Side-chain changes in a minibinder against RaiA

The target is RaiA, a ribosome-associated translation inhibitor from bacteria. The site combines its N-terminal strand with the face of the neighbouring helix.

Target sequence: MKLSISYKHVESHKPVEIEVERHVGKLGKLLQSYSPDLVQLHGAFSKHPRTDENSCSLNLSLPTGTLHATGTGATVRASCKKAFSELEAQVKKHQSKLRKDYEWKRKRPLPRAQAIP

Starting binder, 93 residues: DGRFSIILFVSRNEDGKISYSLALFDEREGRRAFRASRVRDESEGDEDLDREAREIAREAVRRGLISEREAEKLVRYMKEAVRRNEERERASQ

Backbone model:
Amino acid sequence: MKLSISYKHVESHKPVEIEVERHVGKLGKLLQSYSPDLVQLHGAFSKHPRTDENSCSLNLSLPTGTLHATGTGATVRASCKKAFSELEAQVKKHQSKLRKDYEWKRKRPLPRAQAIP
Amino acid sequence: DGRFSIILFVSRNEDGKISYSLALFDEREGRRAFRASRVRDESEGDEDLDREAREIAREAVRRGLISEREAEKLVRYMKEAVRRNEERERASQ
Repeated sequence: MKLSISYKHVESHKPVEIEVERHVGKLGKLLQSYSPDLVQLHGAFSKHPRTDENSCSLNLSLPTGTLHATGTGATVRASCKKAFSELEAQVKKHQSKLRKDYEWKRKRPLPRAQAIP
Repeated sequence: DGRFSIILFVSRNEDGKISYSLALFDEREGRRAFRASRVRDESEGDEDLDREAREIAREAVRRGLISEREAEKLVRYMKEAVRRNEERERASQ
């Protein structure tokens, strides 16, 4: 999959890189059924200038839809962990819904998604 | 082609320059297999970005991590992500 991470008002790249890499392996396993060229994650890390609250926003683009998750916390790690945890839960729910939809429709309408290359 | 996750980090440094770093994360082994970074000046143009991105991709090819075809896709991805960051920063002013 392809990830793009941007920062605003975050003082150092290294804490962000460490936290993103900590979570990428798990997310990648959840998404193995998709073609890697069709999986894109956009992340944005920011720190609020007045409160110093860390925010992590994740937007996952799949052939079957788009998912959005957010997390906040006192540290980059906390915000990242919350956002990725929410995204992972949304991925599992999304894939479960697709299986149900496929089973209900497989008799007649042509498959809409080619989620697996 | 499904062996690596491609991770691009993009930020603006204190001096106004744009820093970006590319990581290839090995999904089989759960660790980073490659990392390269560049710092670009706001005055640098598209040709400079293209050259820098191609240098990074060529190093990954040299290490046997990606093919030349995959390198072309990687170059496009890096350029798009840096441009997206530059557009976002302009809009936040």

All structures and binding outcomes here are computed predictions, not measurements. The binder's first strand pairs with the target's strand, with I6, L8 and V10 making backbone hydrogen bonds to target M1, L3, I5 and Y7. Residues belong to the binder unless identified as the target's. Each design is made from, and compared with, the parent sequence, meaning the best design so far.

Is the A23K design predicted to bind the target less or more avidly than the parent sequence?

Result: Less avidly. A23, on the second strand, only grazes target E21, and with lysine there is no reliably modelled complex. A salt bridge might look possible, but the position probably lacks room for a long, charged side chain.

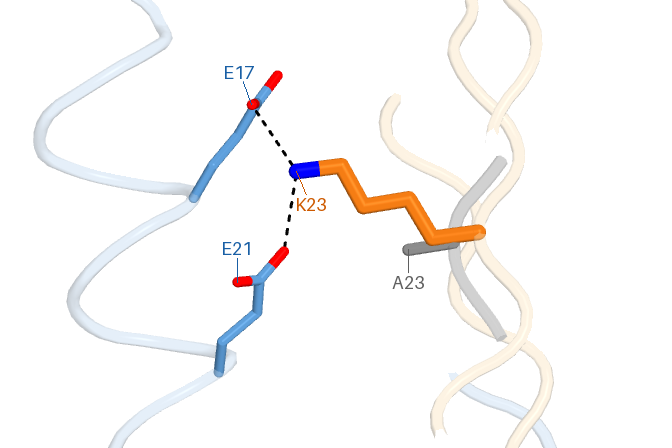
A23K near target E17 and E21, with the old side chain in gray, the new one in orange and target residues in blue. Dashes in these pictures mark polar contacts in a single prediction; the text counts only contacts that most of the models share.

Is R32K predicted to be an improvement on the parent sequence?

Result: No, a step backward. R32, on the third strand, forms a salt bridge with target E21, whereas the lysine design cannot be placed on the target with confidence. Since the charge is preserved, arginine's reach or its broad guanidinium group may be what matters.

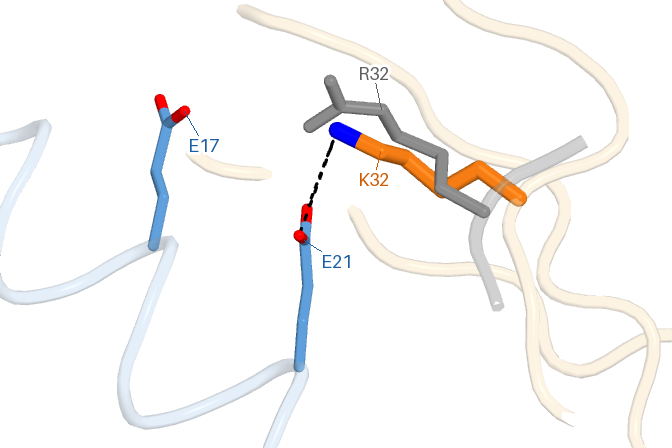
R32K with target E17 and E21.

If E89R is introduced, does predicted binding go down?

Result: No, it holds steady. Neither residue at this position on the second helix keeps a contact with the target. A hydrogen bond from R88 to target S6 disappears at no evident cost, and the parent sequence keeps E89.

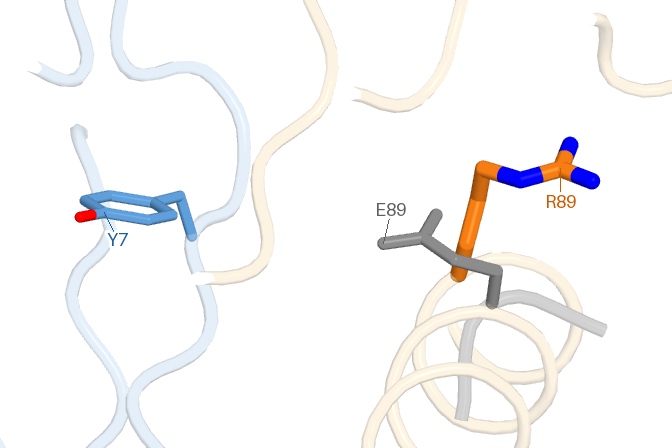
E89R with target Y7.

Does S11G leave predicted binding unchanged?

Result: No, it goes up sharply, and S11G is carried forward. S11, on the first strand, rests against target Y7 and hydrogen-bonds to target H13, while glycine only brushes that tyrosine. E14 gains contact with target E11, but I6, F9 and K73 lose contacts with target K2, Y7 and D37, respectively. The contacts do not explain the gain, though removing the side chain may relieve crowding.

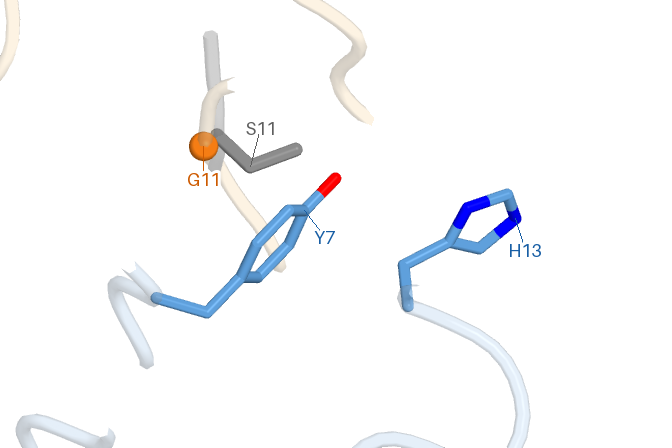
S11G with target Y7 and H13.

Is the G11A design expected to bind less or more avidly than the parent sequence?

Result: Far less avidly. Alanine presses against target Y7 and H13, where glycine makes almost no contact. F9 regains target Y7 but leaves target V16, E14 leaves target E11, and S21 loses its hydrogen bond to target E17. Both serine and alanine fare much worse than glycine, suggesting that even a methyl group disturbs the fit.

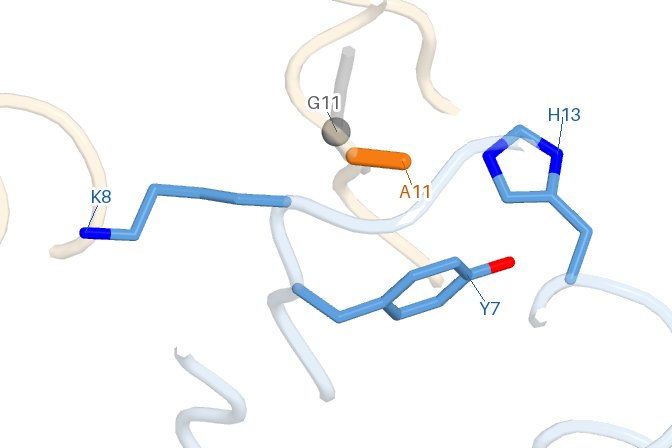
G11A with target Y7, K8 and H13.

Is S5F predicted to improve on the parent sequence?

Result: No, a step backward. S5, on the first strand, lightly touches target M1, L3 and V24. Phenylalanine lies against target M1, V24 and G28, while F25 loses contact with target G25. The added bulk may fit poorly despite touching more of the target.

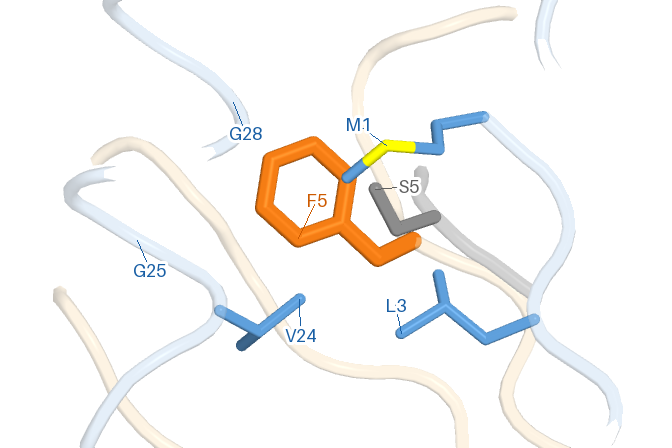
S5F with target M1, L3, V24, G25 and G28.

If S5A is introduced, does computed binding drop?

Result: No, it holds steady, and S5 stays. Alanine skims target M1, L3 and V24 just as serine does, so small size seems to matter more than the hydroxyl. F25 loses target G25 here too, so that loss alone is unlikely to explain S5F.

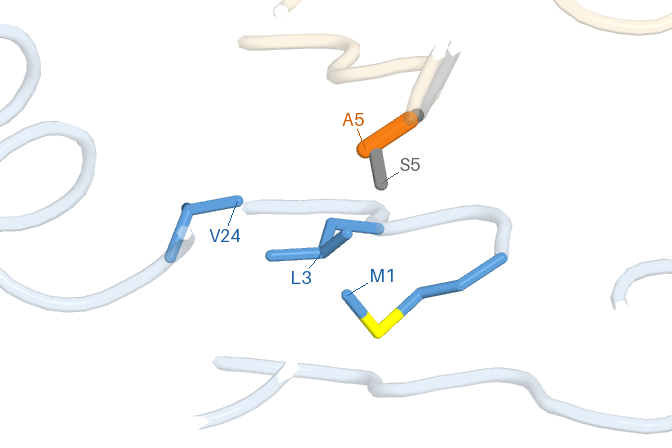
S5A with target M1, L3 and V24.

Does I7N leave modelled binding unchanged?

Result: No, it falls steeply. I7 projects from the first strand onto target L3 and V24, and the asparagine design has no dependable bound arrangement. A polar amide probably gives up its water without finding partners in this hydrophobic patch.

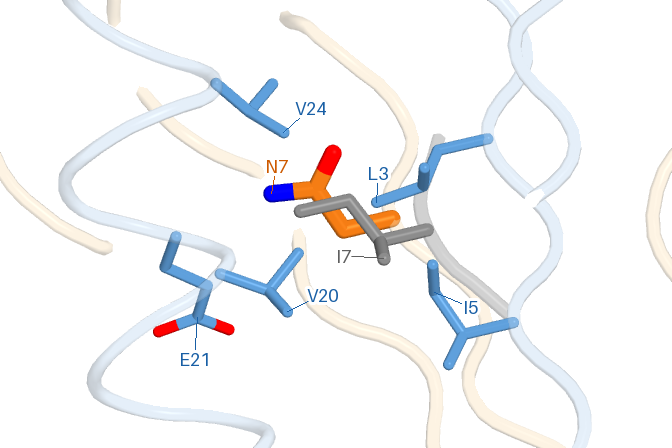
I7N with target L3, I5, V20, E21 and V24.

Is the N13D design predicted to bind less or more avidly than the parent sequence?

Result: About equally avidly, and N13 stays. On the first strand, N13 hydrogen-bonds to target H13, whereas aspartate makes no lasting contact. K73 regains its salt bridge with target D37, so the lost bond may be either minor or compensated.

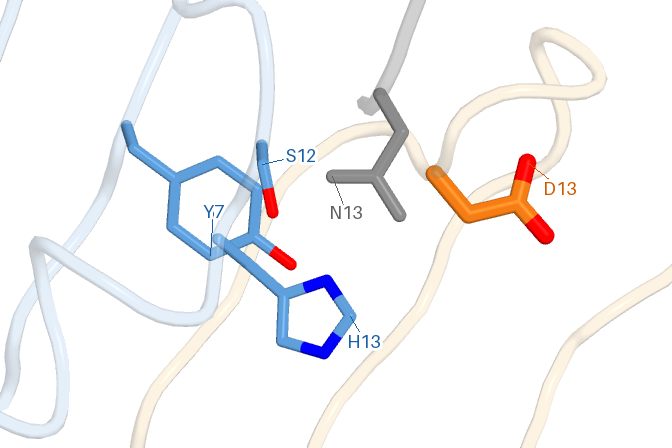
N13D with target Y7, S12 and H13.

Is F25D expected to be an improvement on the parent sequence?

Result: No, a large step backward. F25, on the second strand, covers target V24 and G25, and aspartate yields no convincing complex. A helical glycine leaves a flat surface suited to an aromatic ring. Aspartate probably forfeits that packing and may also repel target E21.

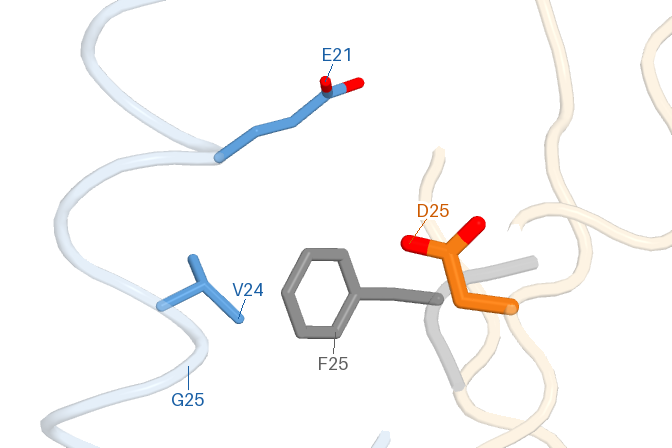
F25D with target E21, V24 and G25.

If N13L is introduced, does predicted binding go down?

Result: Yes, it drops. Leucine trades the hydrogen bond to target H13 for packing against target Y7, S12 and H13. R12 adds a backbone hydrogen bond to target Y7, and S5 and E14 meet target M1 and H9, respectively. These gains do not explain the decline, and N13D loses the same bond harmlessly. Leucine may simply suit this fairly polar edge poorly.

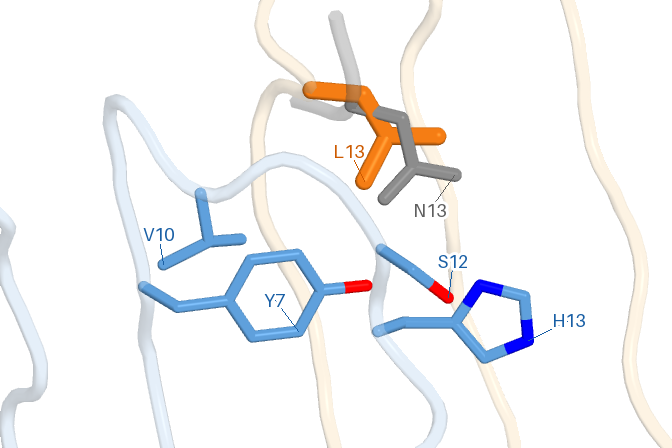
N13L with target Y7, V10, S12 and H13.

Does E27Q leave computed binding unchanged?

Result: No, it goes up, and E27Q joins the parent sequence. The loop residue E27 makes only glancing contact with target M1 and G28, while glutamine hydrogen-bonds to the backbone of target V24. Its amide can donate to a carbonyl, as a carboxylate cannot, which plausibly outweighs the lost contact between E14 and target E11.

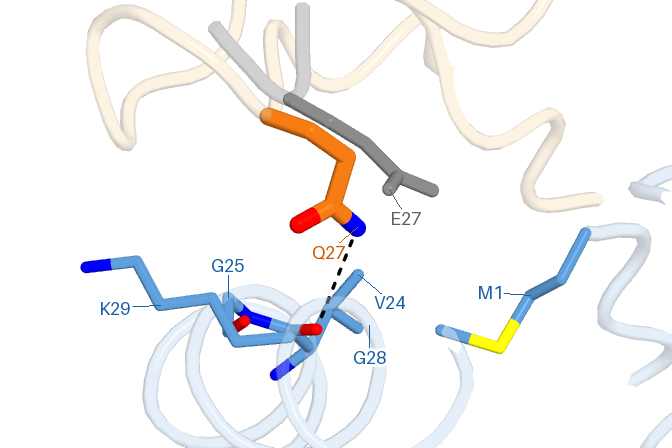
E27Q with target M1, V24, G25, G28 and K29.

Is the F4Y/I7F/Q27E design predicted to bind less or more avidly than the parent sequence?

Result: Far less avidly. On the first strand, Y4 loses a faint contact with target M1, while F7 keeps target L3 and V24 and adds target E21. E27 gives up the bond to target V24, and F25 comes away from target V24 and G25. New contacts from E14 to target E11 and from S19 to target Y7 do not compensate. Reversing E27Q probably contributes, and F7 may displace F25, but the effects cannot be separated.

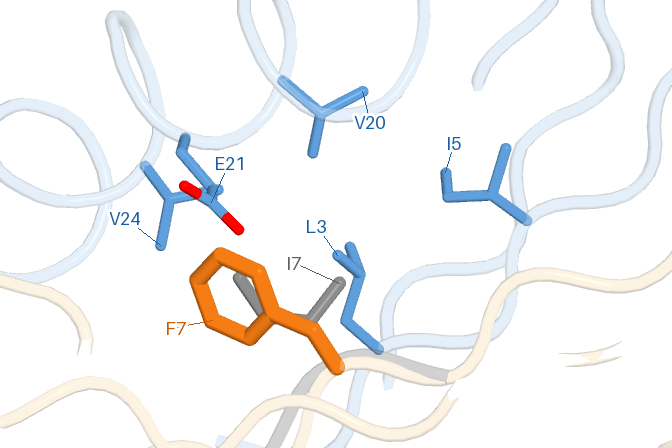
I7F with target L3, I5, V20, E21 and V24.

Is Q27R predicted to improve on the parent sequence?

Result: No, a step backward. Arginine loses the hydrogen bond to the backbone of target V24 and merely grazes target Q32 and P36, although E14 regains target E11. Arginine can donate hydrogen bonds too, so glutamine's length appears to matter along with its chemistry.

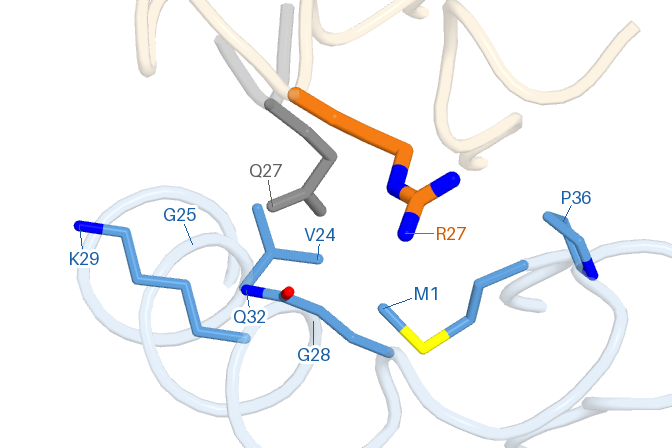
Q27R with target V24, Q32, P36 and nearby residues.

If S19L is introduced, does modelled binding go down?

Result: No, it goes up, and S19L is carried forward. S19, on the second strand, scarcely reaches target Y7, whereas leucine settles against target H13. No other contact changes, suggesting that the benefit comes from covering the histidine ring with a longer, nonpolar side chain.

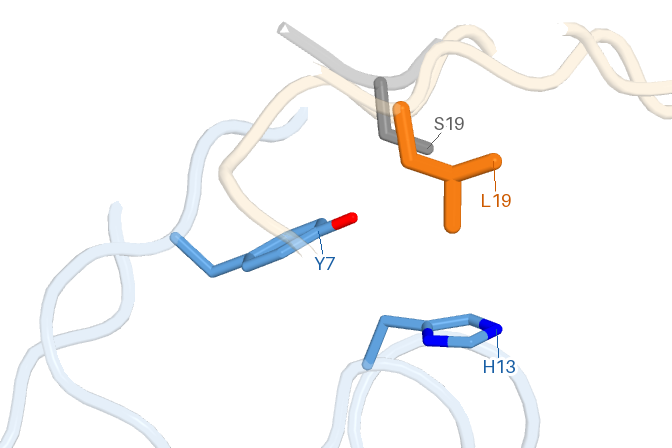
S19L with target Y7 and H13.

Does I6W/V10I/Y77F leave predicted binding unchanged?

Result: No, it goes up, and all three mutations are kept. W6 and I10 preserve the strand pairing and add packing against target K2 and S6, respectively. On the second helix, F77 touches target K2 and L3, where the parent's Y77 touches only the lysine. F25 and R32 also gain packing with target E21, and R84 with target H42. Aromatic rings may suit the lysine's hydrocarbon stem, but no single mutation can take the credit.

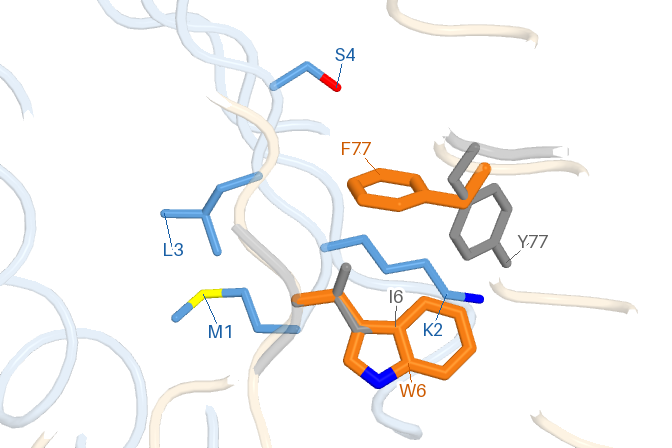
I6W/Y77F with target M1, K2, L3 and S4.

Is the I10V design expected to bind less or more avidly than the parent sequence?

Result: About equally avidly, and I10 stays. Valine retains both the backbone bonds to target I5 and Y7 and the packing against target S6. The preceding gain therefore probably comes from I6W, Y77F or the two together.

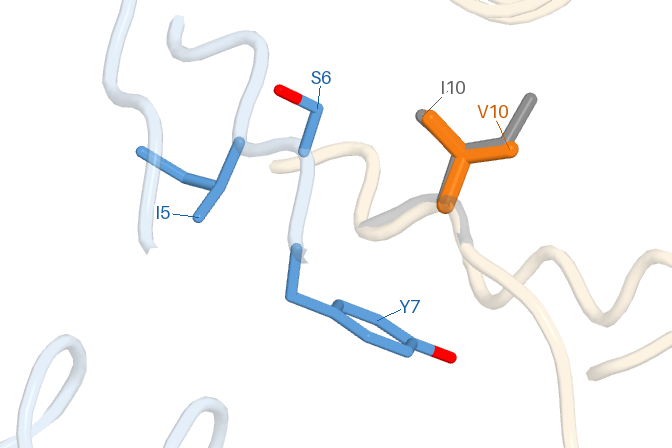
I10V with target I5, S6 and Y7.

Is F9Y predicted to be an improvement on the parent sequence?

Result: No, roughly equal, and F9 stays. From the first strand, either ring contacts target I5, V16, E17 and V20, and tyrosine adds a hydrogen bond to target E21. Among other shifts, R32 gains a salt bridge with target E17 while S21 loses its bond to that residue. The polar gains and losses may cancel.

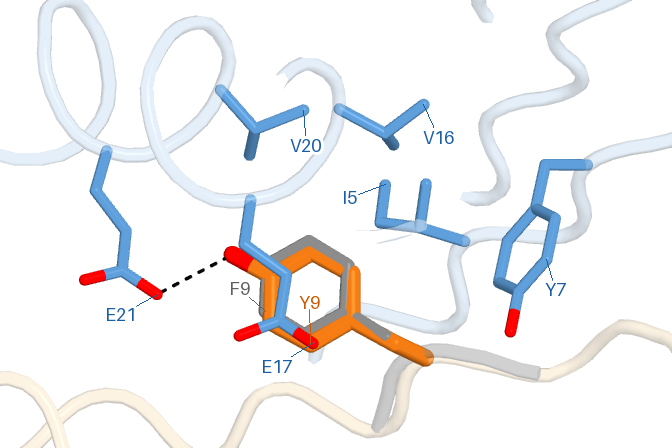
F9Y with target I5, Y7, V16, E17, V20 and E21.

If W6D/I7F/F25K is introduced, does computed binding go down?

Result: Yes, it drops sharply. D6 keeps the strand pairing and adds a salt bridge with target K2, and F7 again extends to target E21. However, K25 only brushes target E21 and leaves target V24 and G25, while F9 loses target V16 and V20. Despite new contacts with target S4 and S6, reduced packing on the target helix is a likely cause, though no mutation is isolated.

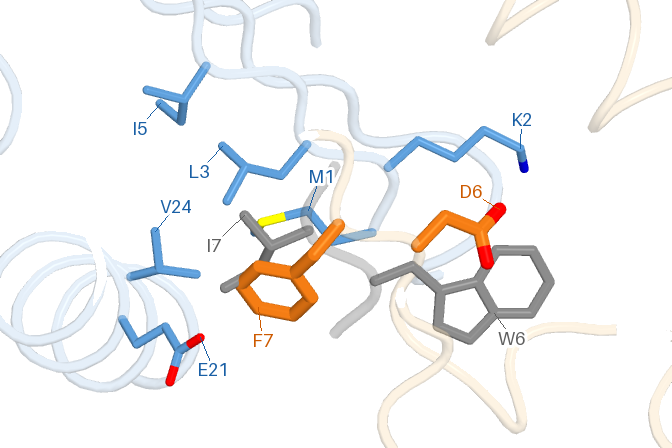
W6D/I7F with target M1, K2, L3, I5, E21 and V24.

The best design overall carries I6W/V10I/S11G/S19L/E27Q/Y77F and is predicted to bind far better than the starting binder, with a confidently modelled interface.

Final sequence: DGRFSWILFIGRNEDGKILYSLALFDQREGRRAFRASRVRDESEGDEDLDREAREIAREAVRRGLISEREAEKLVRFMKEAVRRNEERERASQ

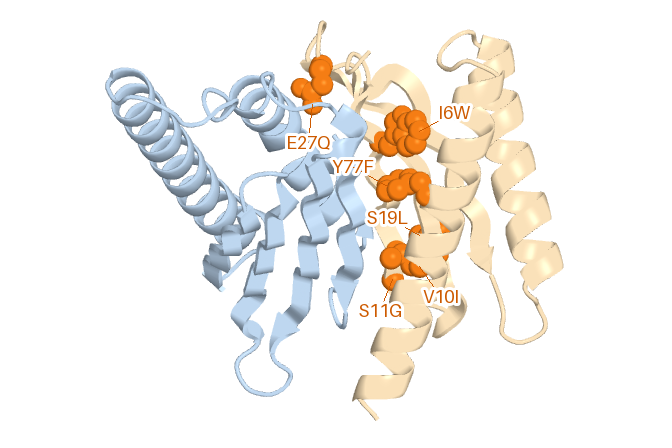
The whole final complex, with the target in pale blue, the binder in pale orange and side chains that differ from the start as orange spheres.

The predictions favor a binder that pairs with RaiA's first strand through the backbone of positions 6, 8 and 10 and covers the adjacent helix with nonpolar side chains. That means isoleucine at 7 against target L3 and V24, phenylalanine or tyrosine at 9 against target I5, V16 and V20, and phenylalanine at 25 over target V24 and G25. Glycine is strongly preferred at 11, while valine and isoleucine serve equally at 10. Around this core, the predictions favor leucine at 19 against target H13, glutamine at 27 for the backbone of target V24, arginine at 32 for target E21, and the combination of W6 and F77 beside target K2.

They disfavor even a small side chain at 11, polar replacements such as asparagine at 7 or aspartate at 25, a bulky ring at 5, leucine at 13, lysine at 23 or 32, and glutamate or arginine at 27. Phenylalanine at 7 is also suspect, although it appears only alongside other mutations.